Researcher: A lone histidine sits among the lysines and isoleucines of this site on the lactose/cellobiose-specific IIB subunit of an Atopobiaceae PTS system. The binder is a nanobody, numbered sequentially along its chain.

Target: MKKIDLFCSAGMSTSMLANKMQEVADAHGIQVKVEAFSSTAIDFQVEHDTPDCILLGPQVRFSFDDVNAKYGAKIPVGVIESADYGNLNGERVLKMAISLIKRGSTA

Starting nanobody: QVQLQESGGGLVQAGGSLRLSCAASGSNLRGYDFGWYRQAPGKQRELVAVIISTLTEYADSVKGRFTISRDNAKNTVYLQMDSLRPEDTAVYYCNAFDFVGGNEDYWGQGTQVTVSS

Predicted complex (target, then binder):
């Protein structure tokens, strides 16, 4: 099962987006688990329950360079587009995550 | 092991249609996901379409014109290409992979598609 972790400071909206992504994955029979966390939990999650993909919410996009430098060689890291986050577009964000996993991360 | 054989390529006029087929043979094919890539002369190979389980995604340049589909009974993946343009001219490759397990990728030998103006 692939693990996709979303990290942002706006917990309610991020959890709603993760649920929308999970609904799309389940409807297609894709064995992924999508979960939302506080942006402060990135290191803890990578260390204790390593994801296959890290997605940063738009409110914490400024962390991309640091997170990607630290983890990007082994875990693809992406930033959720503001429009997709605001519209809770679970399908577009899930497809982004799948594309990142398929192409892999480059350091 | 999975072996892939593309067919259906050829010469077509701009605005025309082609349907590519990718026949898969081997063990446990239901566990695989599929994609179509293309490579024009002097360019890098690029993703055209993927089907992961029942979820499909396309390169922006082909959205609305190309459709990937899969017939599990025939172990065949299709790429329906409509409204073809000269820039679609390339060798098209079928790709089999396991998205969840991350096992080896398998590739076909390719089929040439040439779109004339």
């Amino acid at each position: 099962m692939k693990k996709i972790d979303l990290f942002c400071s706006a917990g309610m909206s991020t959890s709603m987006l993760a649920n929308k992504m999970q609904e799309v994955a389940d409807a297609h029979g894709i064995q992924v688990k999508v979960e939302a966390f506080s942006s402060t939990a990135i290191d803890f999650q990578v260390e204790h329950d390593t994801p296959d993909c890290i997605l940063l919410g738009p409110q914490v996009r400024f962390s991309f360079d640091d997170v990607n430098a630290k983890y990007g060689a082994k875990i693809p890291v992406g930033v959720i587009e503001s429009a997709d986050y605001g519209n809770l577009n679970g399908e577009r964000v899930l497809k982004m995550a799948i594309s990142l996993i398929k192409r892999g991360s480059t350091a | 092991q999975v072996q892939l054989q593309e067919s259906g390529g050829g010469l077509v006029q701009a605005g025309g249609s082609l349907r590519l087929s990718c026949a898969a043979s081997g063990s446990n094919l239901r566990g695989y996901d599929f994609g179509w890539y293309r490579q024009a002369p002097g360019k890098q190979r690029e993703l055209v379409a993927v089907i992961i389980s029942t979820l499909t995604e396309y390169a922006d340049s082909v959205k609305g014109r190309f459709t990937i589909s899969r017939d599990n009974a025939k172990n065949t993946v299709y790429l329906q290409m409509d409204s073809l343009r000269p820039e679609d001219t390339a060798v098209y490759y079928c790709n089999a992979f396991d998205f969840v397990g991350g096992n080896e990728d398998y590739w076909g030998q390719g089929t040439q598609v040439t779109v004339s103006s």

Modeller: Every structure here is computed, and every effect comes from comparing predicted interfaces, with nothing measured. Mutations are always in the binder, and the residues they touch belong to the target.

Researcher: Phe97 in CDR3 rests against the target's helical Lys102. What does Phe97Ala do?

Modeller: It ranks worse, and the model cannot place the binder reliably. Alanine probably offers too little surface to replace the ring.

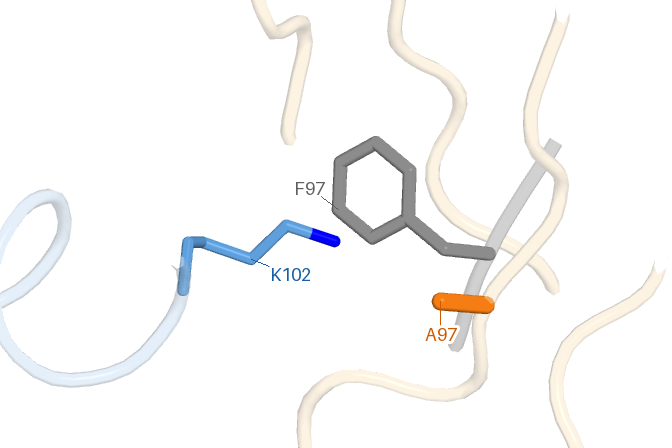
Phe97Ala beside target Lys102, with the old side chain gray, the new one orange and target residues blue. Throughout, dashed lines are the polar contacts of just the one model drawn; some don't hold up in repeat predictions, and the text doesn't count them.

Researcher: What about Glu57Asp in CDR2, where the glutamate lies against Lys95?

Modeller: Predicted affinity is far higher, making this the best design so far. Aspartate still touches Lys95, and binder Lys63 now nears the similarly charged target Arg92, so the contacts don't explain the gain.

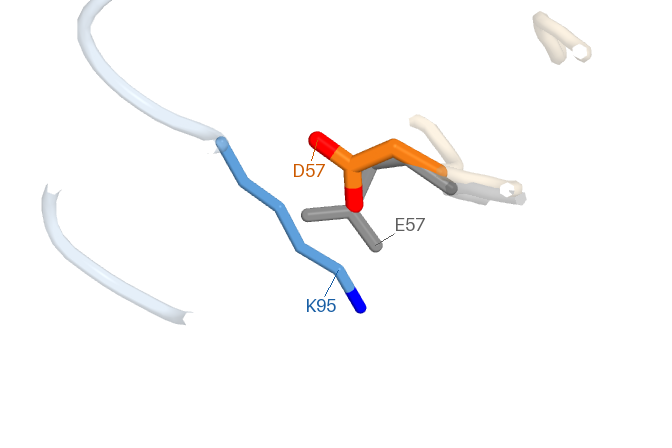
Glu57Asp beside target Lys95.

Researcher: With Asp57 in place, how does Ile52Leu fare? That CDR2 isoleucine touches Ile30 in a target loop.

Modeller: It comes out behind in the prediction. Leucine meets Ile98 instead, and binder Phe99 also loses Ile30, suggesting that the loop is less well covered.

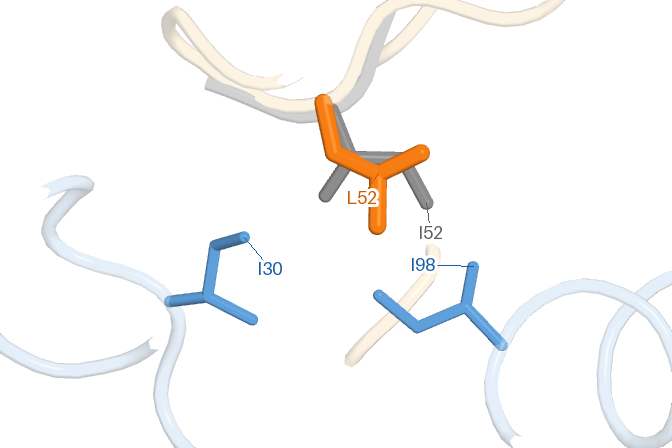
Ile52Leu with target Ile30 and Ile98.

Researcher: And Ser53Leu with Phe97Met? The CDR2 serine hydrogen-bonds to the backbone of His28, while the ring leans on Lys102.

Modeller: This mutant is far less likely to bind, by the model. No dependable arrangement emerges, and either mutation could be responsible.

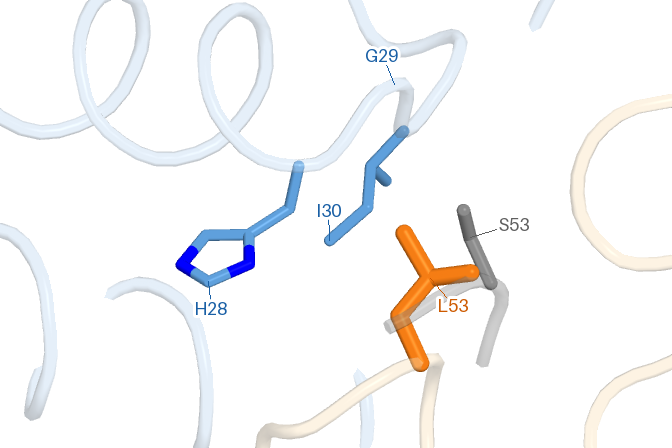
Ser53Leu with target His28, Gly29 and Ile30.

Researcher: Binder Leu55 touches His28, Ile30 and Lys95, and its backbone bonds to His28. Phe99 in CDR3 covers Lys2, Ile30, Ile98 and Ile101. What follows from Leu55Pro plus Phe99Leu?

Modeller: The pair ranks far worse, leaving the binder's position uncertain. Proline lacks a backbone hydrogen to donate and leucine is smaller than phenylalanine, so both are plausible causes.

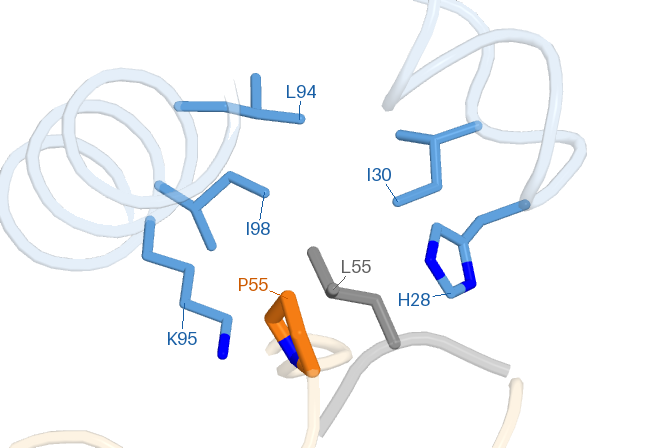
Leu55Pro laid onto the earlier design's pose, with target His28, Ile30 and Lys95.

Researcher: Asn95 in CDR3 hydrogen-bonds to Lys102. How about Asn95Tyr?

Modeller: It is predicted to weaken binding greatly. Tyrosine keeps the bond and presses against Lys102 and Thr106, but binder Asp105 loses its salt bridge to Lys102. The ring may crowd that charge pair.

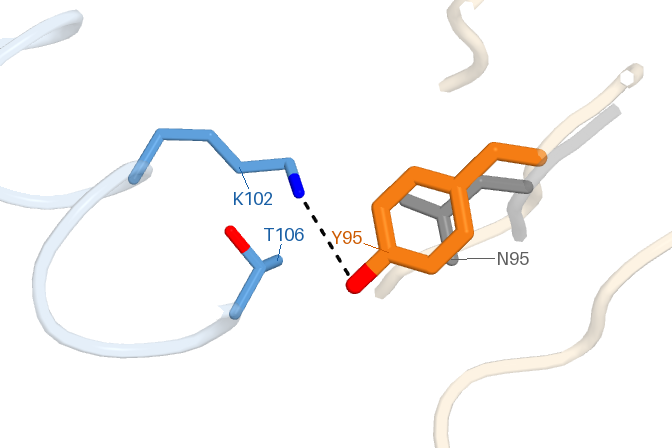
Asn95Tyr with target Lys102 and Thr106.

Researcher: What happens with Asp33Leu and Ser53Val? The CDR1 aspartate has no lasting contact, and the serine bonds to the His28 backbone.

Modeller: The mutant ranks far better, and both mutations carry forward. Leu33 meets Ile98 and Lys102, while Val53 rests on His28. Binder Asp57 gains a salt bridge to Lys95, Leu55 reaches Glu91 and Phe97 reaches Ile101, though Asn95 loses its bond to Lys102. Nonpolar side chains plausibly suit the isoleucine and the lysine's hydrocarbon stem, but neither mutation can take sole credit.

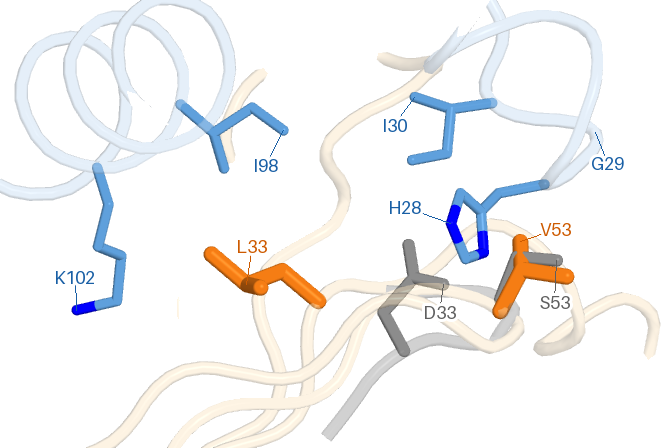
Ser53Val and Asp33Leu with target His28, Ile30, Ile98 and Lys102.

Researcher: Asp105 in CDR3 forms a salt bridge with Lys102. What does Asp105Glu change?

Modeller: Predicted affinity is far lower than for the best design so far. The bridge survives, glutamate touches Thr106, and binder Tyr37 gains a hydrogen bond to Lys102. These contacts leave the drop unexplained.

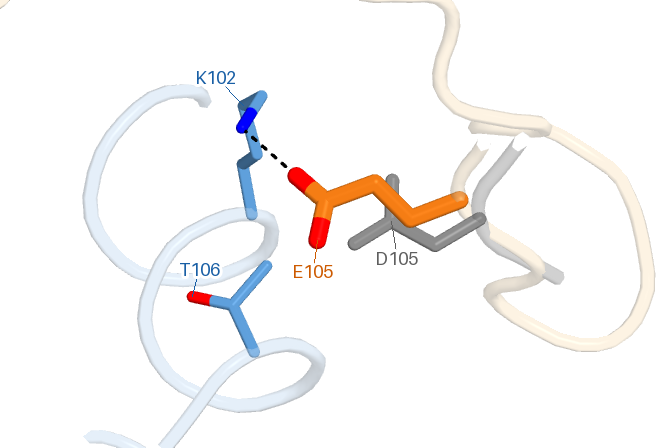
Asp105Glu with target Lys102 and Thr106.

Researcher: And Asn95Phe with Phe97Leu? The asparagine now only grazes Lys102, while the phenylalanine sits on Ile101 and Lys102.

Modeller: They fall far behind in the prediction. Both new residues touch Lys102, but Leu97 trades Ile101 for Ser105, and binder Gly101 loses its backbone bond to Lys2. Moving the aromatic bulk may disturb how CDR3 sits.

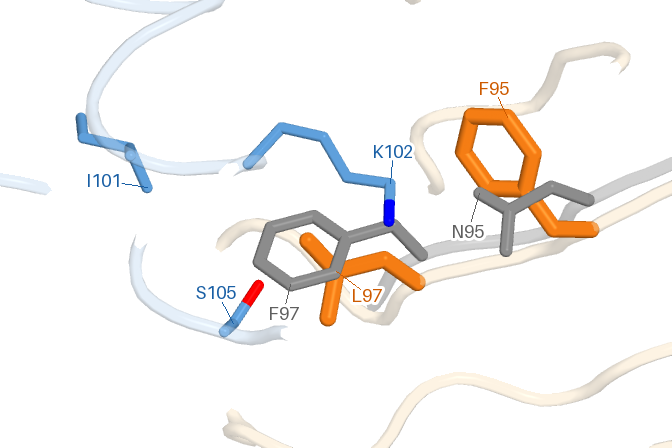
Phe97Leu and Asn95Phe with target Ile101, Lys102 and Ser105.

Researcher: How does Gly31Asn with Ile52Leu compare? The CDR1 glycine has no stable partner, and the isoleucine touches Ile30.

Modeller: It ranks better and becomes the best design so far. Asn31 brushes Gly29 and Gln31, while Leu52 now spans both Ile30 and Ile98. Earlier, that leucine gave up Ile30, so its value may depend on its neighbours, although the asparagine could also contribute.

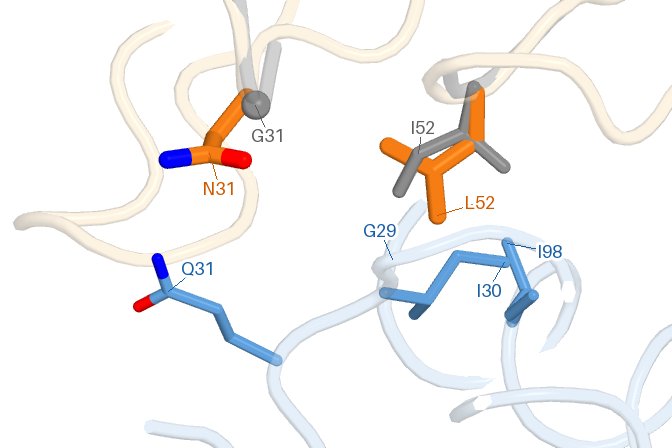
Ile52Leu and Gly31Asn with target Gly29, Ile30, Gln31 and Ile98.

Researcher: Binder Leu33 contacts Ile98 and Lys102, and Thr54 in CDR2 hydrogen-bonds to His28. What of Leu33Tyr plus Thr54Val?

Modeller: By the model, binding is much less likely. Tyrosine keeps leucine's partners, but valine touches His28 without a hydroxyl to bond with it. Binder Leu55 loses its backbone bond to His28, and Asp57 its bridge to Lys95. Those polar losses may be the cost, whichever mutation drives them.

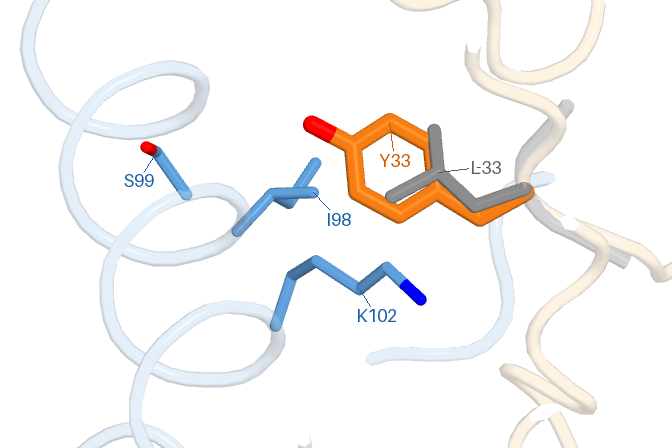
Leu33Tyr with target Ile98, Ser99 and Lys102.

Researcher: What about Phe99Trp with Asp105Thr? The phenylalanine touches Lys2, Val32, Ile98 and Ile101, with a backbone bond to Lys2, and the aspartate pairs with Lys102.

Modeller: Predicted affinity is about unchanged, so neither is kept. Tryptophan retains those contacts, adding Ile30 and a hydrogen bond to the Gln31 backbone. Threonine gives up the salt bridge and touches Ser105, while binder Asn95 bonds to Lys102 again. Gains and losses may cancel.

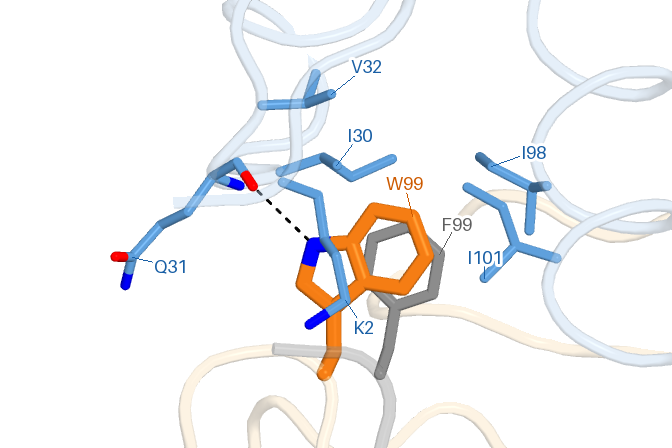
Phe99Trp with target Lys2, Ile30, Gln31, Val32, Ile98 and Ile101.

Researcher: And Thr54Ile with Phe97Met? The threonine bonds to His28, and the ring lies across Ile101, Lys102 and Ser105.

Modeller: That mutant ranks far worse. Isoleucine meets His28 without the hydrogen bond, methionine only skims the ring's former partners and Lys2, and binder Leu55 loses His28 and Glu91. Both loops seem to fit less closely.

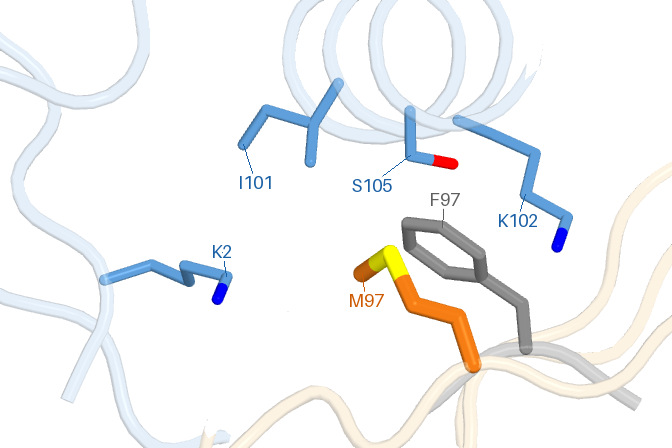
Phe97Met with target Lys2, Ile101, Lys102 and Ser105.

Researcher: In CDR1, Asn31 lightly touches Gly29 and Gln31, and Leu33 rests on Ile98 and Lys102. How do Asn31Lys and Leu33Asp fare together?

Modeller: They are predicted to weaken binding sharply. Neither new residue holds a contact, binder Phe97 loses Ile101, and Phe99 loses its backbone bond to Lys2. This fits a useful role for Leu33, though the added lysine prevents a clean comparison.

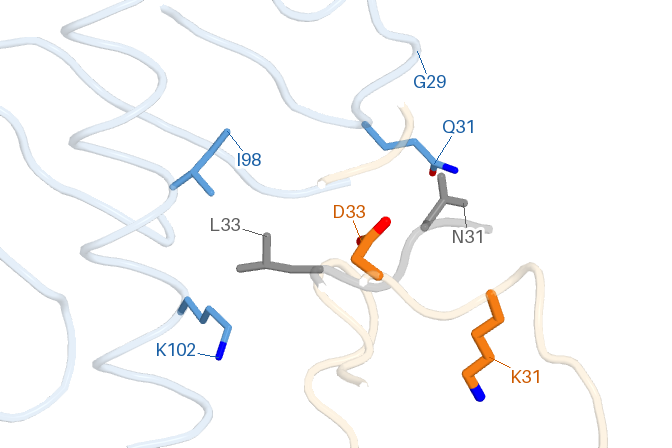
Leu33Asp and Asn31Lys with target Gly29, Gln31, Ile98 and Lys102.

Researcher: What about Asn31Gln with Leu55Arg? The asparagine has those same light contacts, while the leucine touches His28, Ile30, Glu91 and Lys95 and bonds to His28 through its backbone.

Modeller: The prediction puts this mutant far behind, with no trustworthy complex to inspect. Arginine might sit poorly beside Ile30 and the positive Lys95, but its effect isn't isolated.

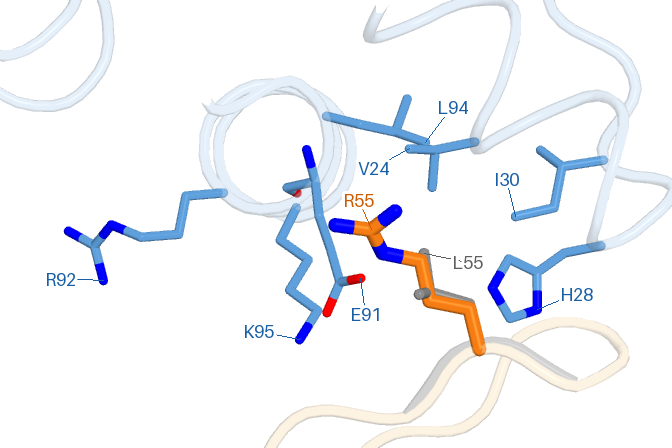
Leu55Arg laid onto the earlier design's pose, with target His28, Ile30, Glu91 and Lys95.

Researcher: Binder Val53 now rests on Ile30, and Phe97 on Ile101, Lys102 and Ser105. What do Val53Gly and Phe97Leu do?

Modeller: Predicted affinity is much lower. Glycine makes no lasting contact and leucine keeps only Ser105. Binder Leu33 and Tyr37 gain hydrogen bonds to Lys102, but Leu52 loses Ile98 and Leu55 its bond to His28. The smaller residues probably leave the interface underfilled.

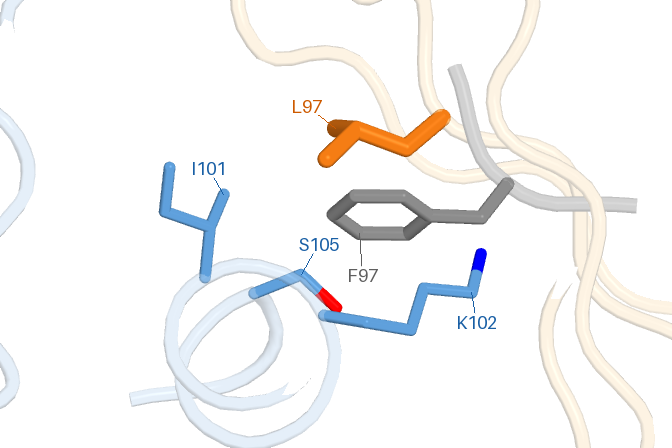
Phe97Leu with target Ile101, Lys102 and Ser105.

Researcher: Which design is best overall?

Modeller: The one carrying Gly31Asn, Asp33Leu, Ile52Leu, Ser53Val and Glu57Asp. It ranks far better than the start, and its interface is confidently predicted.

Final nanobody: QVQLQESGGGLVQAGGSLRLSCAASGSNLRNYLFGWYRQAPGKQRELVAVILVTLTDYADSVKGRFTISRDNAKNTVYLQMDSLRPEDTAVYYCNAFDFVGGNEDYWGQGTQVTVSS

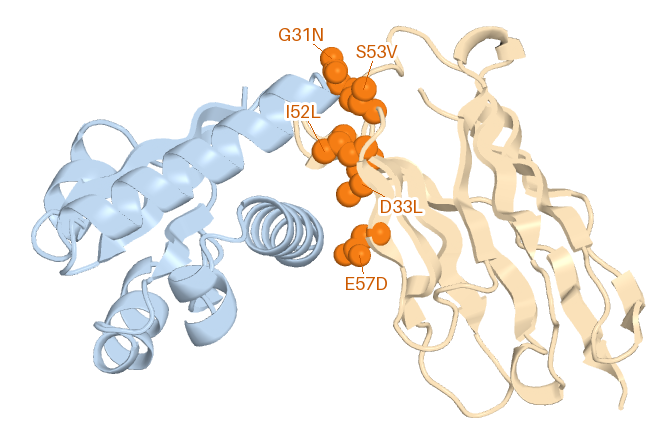
The final complex, with the target pale blue, the binder pale orange and side chains that differ from the start as orange spheres.

Researcher: So what does this target want from a binder?

Modeller: The predictions favor nonpolar cover for target Ile30, Ile98 and Ile101, supplied by binder Leu33, Leu52, Val53 and Leu55 and aromatic rings at 97 and 99. Around that patch they favor polar partners: binder Thr54 and the Leu55 backbone for His28, short acidic Asp57 and Asp105 for Lys95 and Lys102, and CDR3 hydrogen bonds for Lys2.

They disfavor alanine at binder position 97, tyrosine at 95 and the longer glutamate at 57 or 105. Paired mutations also caution, less directly, against other replacements for Phe97, losing the hydroxyl at 54, aspartate at 33, and proline or arginine at 55.